Side-chain replacements in a minibinder against an ACT domain-containing protein

The target was an ACT domain-containing protein from a Chloroflexota bacterium.

Target sequence: MLQEDHTMQAFIVEAANRPGELARVAETISARGVNVEAFCLSYGNKGAAAFLASDEKGIRSALDGQGFTYHQVPLLTISLEDKPGQVAWAAKRLGDAGVNIDLFAPVDYGTDHKATIAIGVDKVDEARRALSDHLTEWTIPERAFAGTLSR

Starting minibinder sequence: SDSSLTVEGGVLSYRDSDGNNLTLIVDRDGDDFDAELIFNGEVFEIDEDEDSVEVEVDEDGNTVTIDWFVFYFDDSWYFRVRYKQISFFWEVS

Here is the predicted structure of the unmutated complex.
Amino acid sequence: MLQEDHTMQAFIVEAANRPGELARVAETISARGVNVEAFCLSYGNKGAAAFLASDEKGIRSALDGQGFTYHQVPLLTISLEDKPGQVAWAAKRLGDAGVNIDLFAPVDYGTDHKATIAIGVDKVDEARRALSDHLTEWTIPERAFAGTLSR
Amino acid sequence: SDSSLTVEGGVLSYRDSDGNNLTLIVDRDGDDFDAELIFNGEVFEIDEDEDSVEVEVDEDGNTVTIDWFVFYFDDSWYFRVRYKQISFFWEVS
Repeated sequence: MLQEDHTMQAFIVEAANRPGELARVAETISARGVNVEAFCLSYGNKGAAAFLASDEKGIRSALDGQGFTYHQVPLLTISLEDKPGQVAWAAKRLGDAGVNIDLFAPVDYGTDHKATIAIGVDKVDEARRALSDHLTEWTIPERAFAGTLSR
Repeated sequence: SDSSLTVEGGVLSYRDSDGNNLTLIVDRDGDDFDAELIFNGEVFEIDEDEDSVEVEVDEDGNTVTIDWFVFYFDDSWYFRVRYKQISFFWEVS
């Protein structure tokens, strides 16, 4: 029996750039008491918004209820040194493995001068194998939530 | 309620359903930047890559924390701003 979704999913929303609609999605999800990440990154020739939260059923319900066009992509997380060519190397490695990249988001940066990259792909197991020496763990940061102060 | 979210260039603008307004204005200068956080008209300079401020959200003096994390990687700046339970993440290239 396969485990239920243990791989983090990004919900990529093709916005018509209706500011109230994207804000409403984010607020509907956050009203469940969990943090939501709204990745507002351009990719290709379109603006895109990607949403991520631990309540994936909540994201789906919100997007479906508002009639948004979206798709899900599984995420893997890697660590790259902050050196020229590292991003191109990782992209080539995935391309050579026949993996398509749907989302590429640097989401963290450490004092060791390594970036944490969340990568949305069509073939997550192949991608993990191709970048196995760079895999790392990342989750949505728990900061300044429910009255807890950060730093 | 009339919430809105836009991100264009170096400007993030968010109005929540309670009518609070959060704006970040980023002016990139290569591998450096100047940035301001504006909450309901009050201006905060972003002087540190990782920090937070407390802002008042109502007449009763209740506050929330806005925190941010900013870094430079692969010739772009990346900004994360957390307000209540929503984190906004965007690239300024």

All structures and binding outcomes here are computed predictions, and none comes from an assay.

The first variant made the replacement F71→W in a binder strand, where F71 lay against target P106, V107, D108 and Y109. Predicted affinity turned out lower than for the starting design, which remained the best design so far. W71 kept the other contacts but lost target P106, suggesting that the larger ring fitted this surface less well.

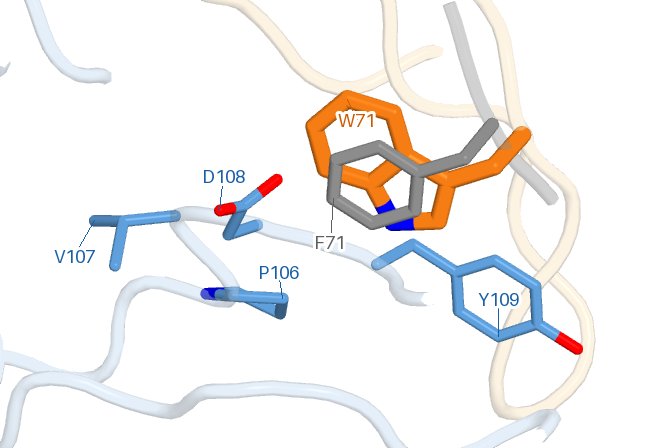
F71→W beside target P106, V107, D108 and Y109, with the old side chain in gray, the new one in orange and target residues in blue. Throughout, dashed lines are the polar contacts of just the one model drawn; the text follows the consensus of the predictions, so the two can differ.

In F73→D/F89→L, the binder's loop residue F73 had touched target D82, V87, P106, A115 and I117. Binder F89 had formed backbone hydrogen bonds with target A38 and C40 and rested on F39, P106 and V107. With these replacements, the binder was predicted to bind far more loosely. No reliable binding geometry emerged. Placing a carboxylate in a largely hydrophobic pocket, near target D82, was a plausible cause, although L89 may have contributed.

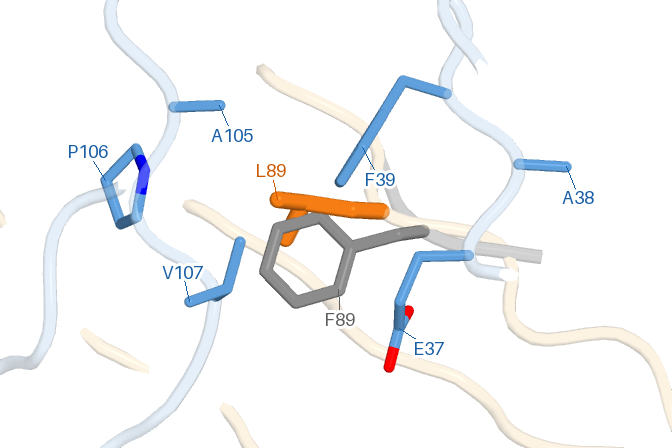
F89→L with target E37, A38, F39, P106 and V107.

Y14→S/F73→K altered the same loop residue along with binder Y14, which touched and hydrogen-bonded to target E27. The variant behaved in prediction as a severely compromised binder and could not be placed with confidence. The pocket around binder position 73 may disfavor charge of either sign, but the shortened side chain at position 14 was another possible cause.

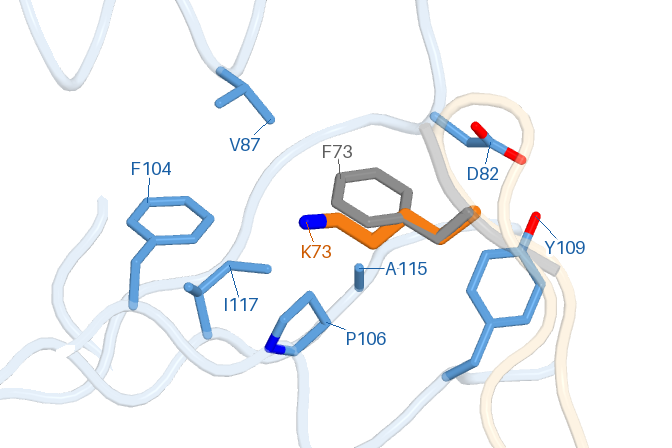
F73→K, overlaid on the earlier design's pose, with target D82, V87, F104, P106, A115 and I117.

E91→I changed a binder strand residue that only grazed target L41. Computed affinity following the replacement was lower. I91 made no lasting contact with the target. Elsewhere, binder Y14 gained a contact with target A23 and binder F71 lost one with target V107, but these small changes did not clearly explain the result.

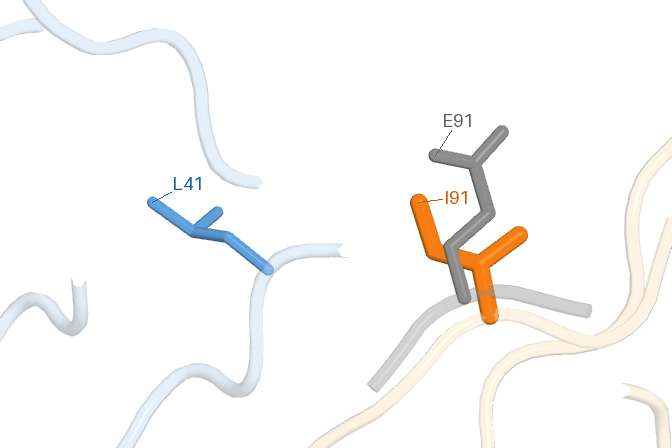
E91→I near target L41.

Y14→L/R80→E/F88→N replaced the binder tyrosine that bonded to target E27, an arginine that bonded to the backbone of target V107, and a phenylalanine that brushed target A38. Once these were in place, modelled binding was much looser, with no dependable arrangement of the complex. Leucine could not supply the tyrosine's hydrogen bond, and glutamate brought negative charge toward target E37, but the effects could not be separated.

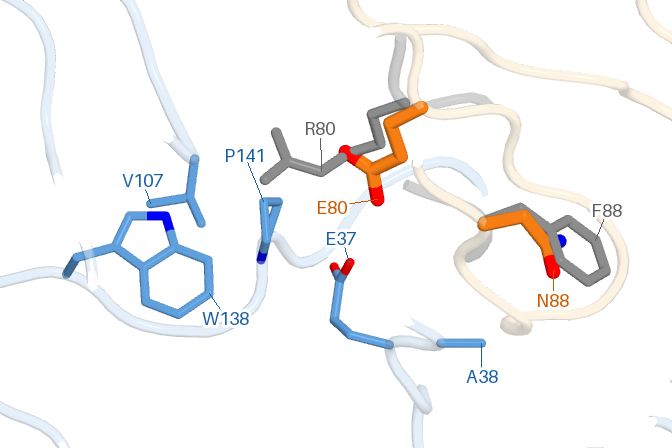
R80→E/F88→N, overlaid on the earlier design's pose, with target E37, A38, V107, W138 and P141.

In D74→S/R80→S/I86→L, binder D74 had touched target V87, R80 had bonded to the target V107 backbone, and I86 had nestled against target A26, E27, S30 and V36. The variant was predicted to be a poorer binder. S74 made only glancing contacts, S80 made no steady ones, and L86 retained just target S30. Isoleucine's branching may suit the face of this target helix better than leucine's, though the serines could also account for the loss.

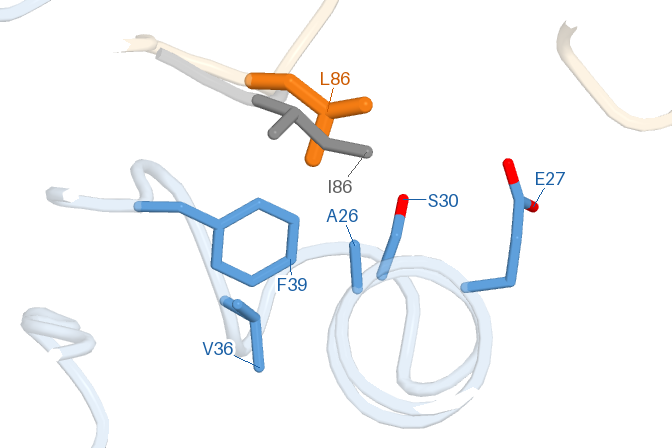
I86→L with target A26, E27, S30 and V36.

F71→R/R82→E/S87→N involved the binder ring at target P106–Y109, an arginine that touched target P141 and R143 and bonded to the R143 backbone, and a serine paired through its backbone with target V36 and A38. Predicted affinity turned out far lower. R71 reached only target Y109, whereas E82 formed a salt bridge with target R143, and N87 kept the strand pairing and touched target E37. The new salt bridge apparently could not offset losses such as the aromatic packing.

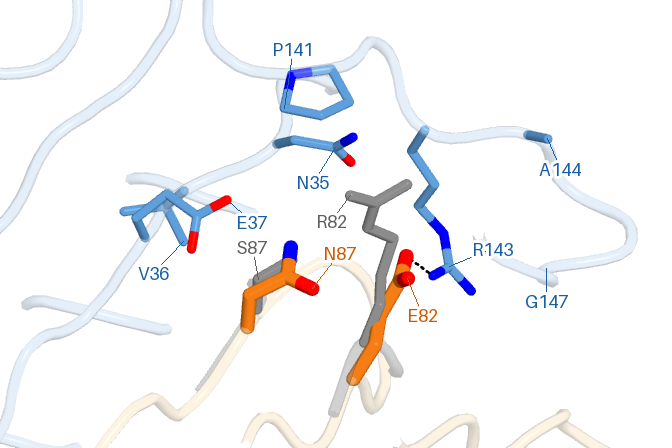
R82→E/S87→N with target N35, V36, E37, P141 and R143.

L5→N/D74→I changed binder L5, which touched target A23 and shared a backbone hydrogen bond with P19, and binder D74, which lay against target V87. With both replacements, the binder was expected to hold the target far more loosely, and its position was unresolved. Asparagine may have suited the nonpolar contact poorly, or isoleucine may have distorted the loop carrying binder F73.

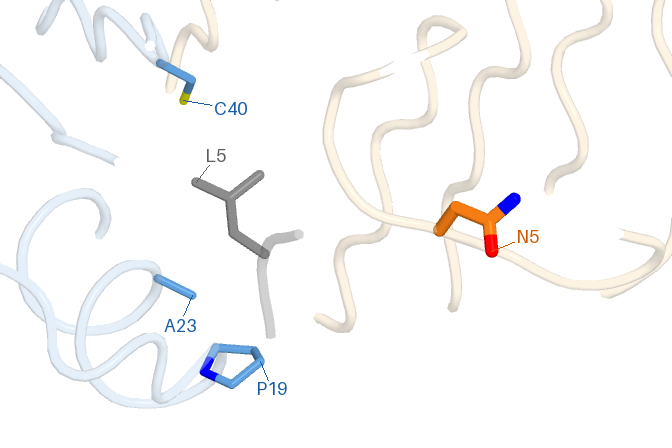
L5→N, overlaid on the earlier design's pose, with target P19, A23 and C40.

L5→F altered only the binder leucine beside target P19 and A23. The variant behaved in the model as roughly equivalent to the starting design, which was retained. F5 preserved both interactions and also reached target C40. The site seemed to tolerate a larger hydrophobic group without rewarding it.

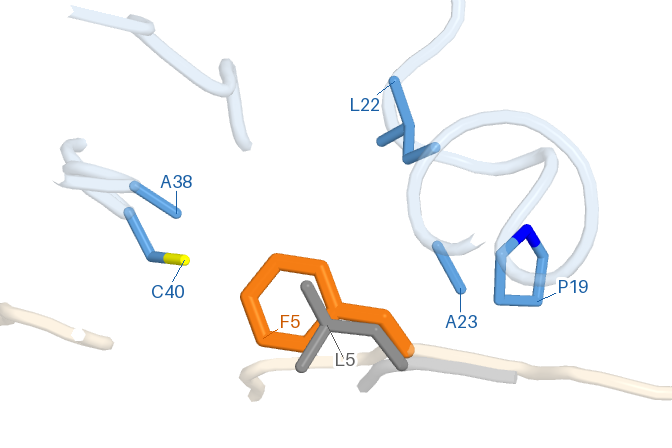
L5→F with target P19, L22, A23, A38 and C40.

In E50→D/Y78→L/R82→A, binder E50 had no regular target contact, Y78 rested on target P106, and R82 engaged target P141 and R143. Computed affinity fell steeply. L78 and A82 still touched target P106 and R143, respectively, but the bond to the R143 backbone disappeared and the binder shifted. Binder S4 and L5 lost their interactions with target P19, and binder R80 lost its bond to target V107. The smaller side chains may have braced the interface less well.

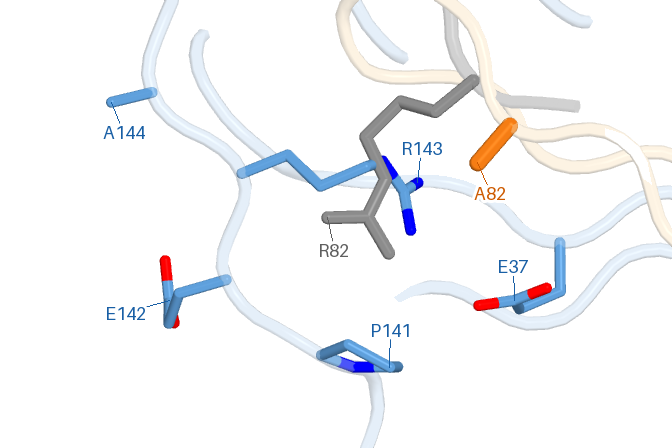
R82→A with target E37, P141, E142, R143 and A144.

F71→V/S87→Y/F88→I replaced the binder ring at target P106–Y109, the serine paired with target V36 and A38, and the ring grazing target A38. Once these were introduced, predicted binding was looser. V71 touched only target D108 and Y109, and I88 remained peripheral. Y87 gained contacts with target E37 and P141 but lost the backbone bond to V36. Frayed strand pairing may have contributed, as may the loss of the target P106 contact, which was common to all replacements of binder F71.

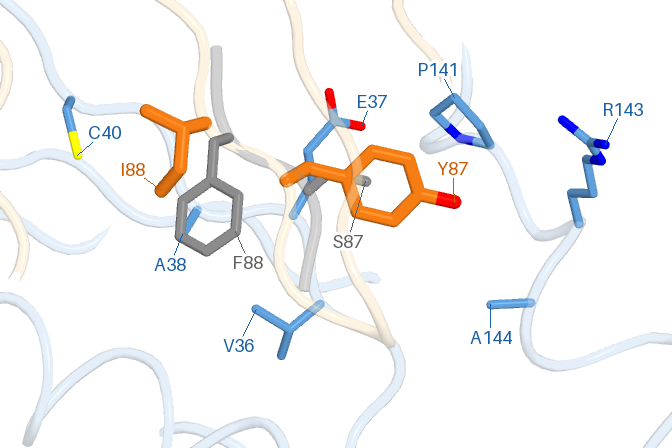
S87→Y/F88→I with target V36, E37, A38, C40 and P141.

R80→A/R82→K exchanged the binder arginines that bonded to the backbones of target V107 and R143. The variant was modelled as a compromised binder, leaving the starting design still the best design so far. A80 touched target F145, while K82 bonded to target N35 and the E142 backbone and lay against A144. These new interactions seemingly did not make up for the old ones, even with the charge at position 82 preserved.

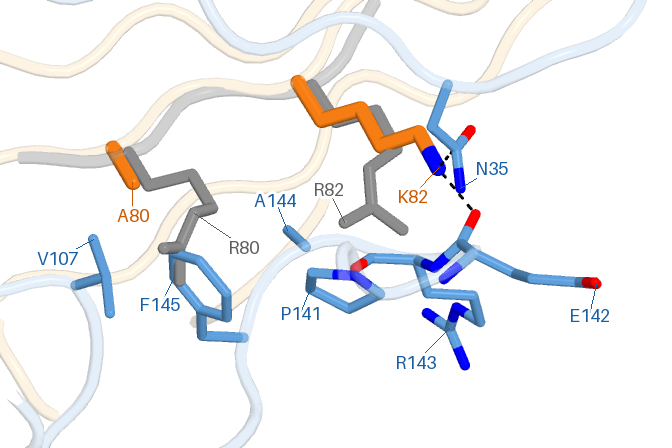
R80→A/R82→K with target N35, V107, E142, R143, A144 and F145.

Q85→R changed a binder loop residue that touched target S30, G33 and F145 and shared a backbone hydrogen bond with V36. Predicted affinity turned out higher, and the variant became the best design so far. R85 lost target F145 but kept the rest and added hydrogen bonds to target N35 and the G33 backbone. Arginine's reach and hydrogen-bond donors probably suited this exposed target loop.

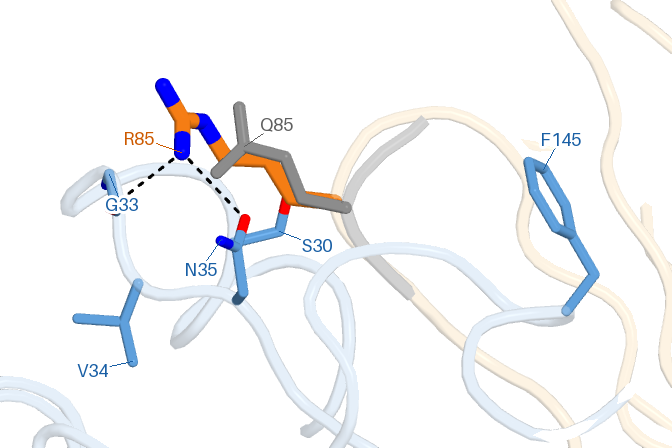
Q85→R with target S30, G33, V34, N35 and F145.

F69→R/F89→R was made on the R85 design. There, binder F69 touched target D108 and F145, while F89 touched target E37, F39, L41, P106 and V107 and paired with the A38 and C40 backbone. With both arginines present, the binder was predicted to bind more tightly, and they were carried forward. R69 formed a salt bridge with target D108 and bonded to the Y109 backbone. R89 kept the strand pairing and the contact with target F39, and took over from binder R80 a salt bridge to target E37 and a bond to the V107 backbone. Charge complementarity with the acidic target residues was a likely reason, though neither replacement was tested alone.

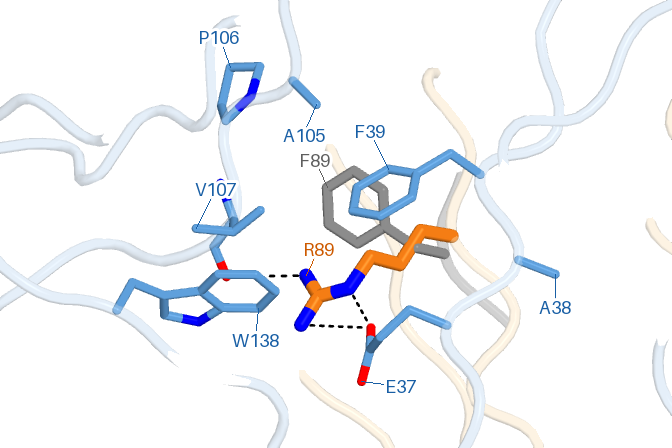
F89→R with target E37, A38, F39, P106 and V107.

V70→Q/Y72→N/Y78→W followed on this background. Binder V70 had no steady target contact, Y72 skimmed target D82 and Y109, and Y78 rested on target P106. The variant behaved computationally as an improved binder and became the best design so far. W78 spread across target A105, P106 and Y109, N72 touched target D82 and bonded to it through its backbone, and Q70 only grazed D82. The binder shifted, and its R69 exchanged target D108 for D82 as a salt-bridge partner. Broader aromatic packing and closer engagement of D82 may both have helped.

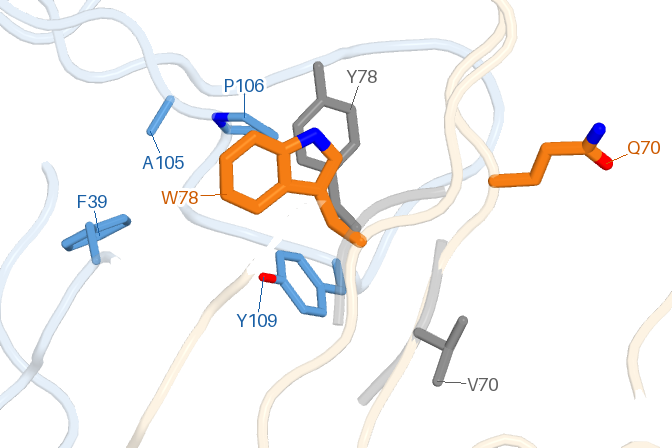
V70→Q/Y78→W with target F39, A105, P106 and Y109.

R69→F/R85→N/R89→M removed the newly introduced arginines. Binder R69 had formed a salt bridge with target D82 and bonded to the backbone of T111, D112 and K114. R85 had bonded to the target G33 backbone, and R89 to target E37 and the V107 backbone. Predicted affinity was lower, so the arginines were retained. F69 touched only target Y109, N85 found hydrogen bonds to target S30 and V34, and M89 kept the strand pairing and touched target F39 and P106. The missing salt bridges were a plausible cause, although binder W78 also lost contact with target A105 and Y109.

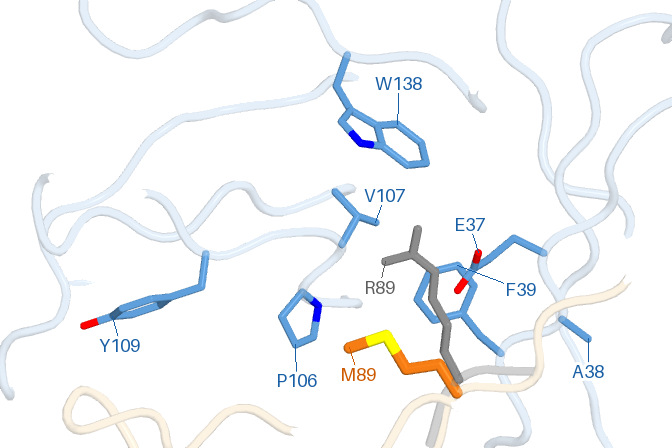
R89→M with target E37, A38, F39, P106, V107 and Y109.

R85→L changed only the binder arginine that lay along target G33 and V34 and bonded to the backbone of G33 and V36. With leucine in its place, the binder was predicted to bind far more loosely, and no credible complex was obtained. Glutamine, arginine and asparagine had all been compatible with a defined complex, suggesting that this position needed a polar side chain.

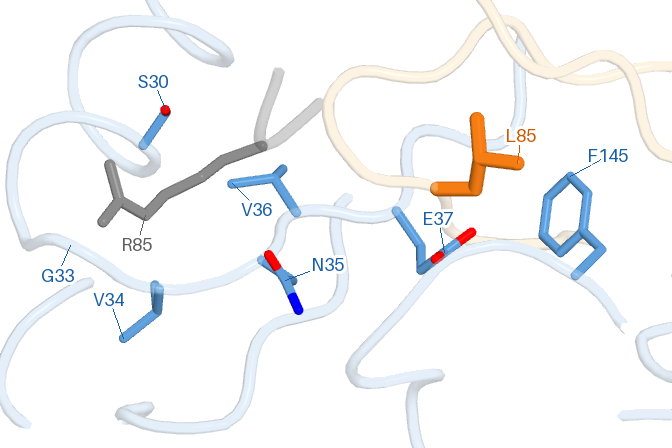
R85→L, overlaid on the earlier design's pose, with target S30, G33, V34, N35 and V36.

The best design overall carried F69→R/V70→Q/Y72→N/Y78→W/Q85→R/F89→R. It was predicted to bind far better than the starting design, with a confidently modelled interface.

Final sequence: SDSSLTVEGGVLSYRDSDGNNLTLIVDRDGDDFDAELIFNGEVFEIDEDEDSVEVEVDEDGNTVTIDWRQFNFDDSWWFRVRYKRISFRWEVS

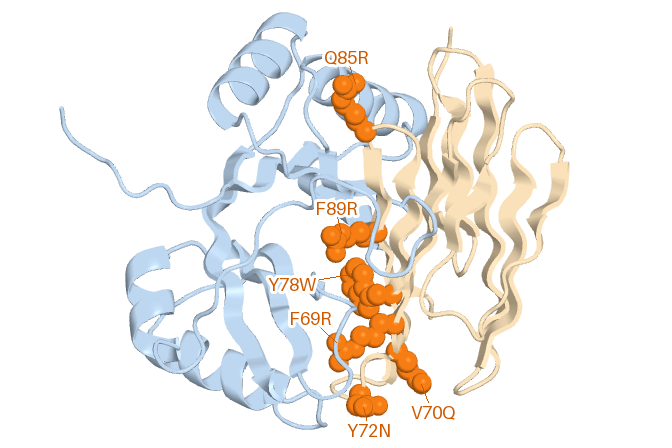
The final complex, with the target in pale blue, the binder in pale orange and side chains that differ from the start as orange spheres.

The predictions favored a binder whose residues 85–89 paired through the backbone with target V36, A38 and C40, flanked by long hydrogen-bond donors. Arginine at binder position 85, facing the target G33–N35 loop, was the only gain traced to a single replacement. Arginines at binder positions 69 and 89 were favored jointly and ended up paired with target D82 and E37. Designs that kept binder R80 and R82 also fared better than those that replaced them.

The favored hydrophobic contacts were binder F71 and W78 over target P106 and Y109, and binder F73 against target V87, F104, A115 and I117. Along the target helix, the best design kept binder I86 against A26 and S30, Y14 bonded to E27, and leucine at position 5 beside A23, where phenylalanine served about equally. The predictions argued most directly against leucine at binder position 85 and tryptophan at 71, and, for less clear reasons, isoleucine at 91. Charge at binder position 73, acidic residues at 80 or 82, and asparagine at 5 also appeared unfavorable, although each was seen only alongside other replacements.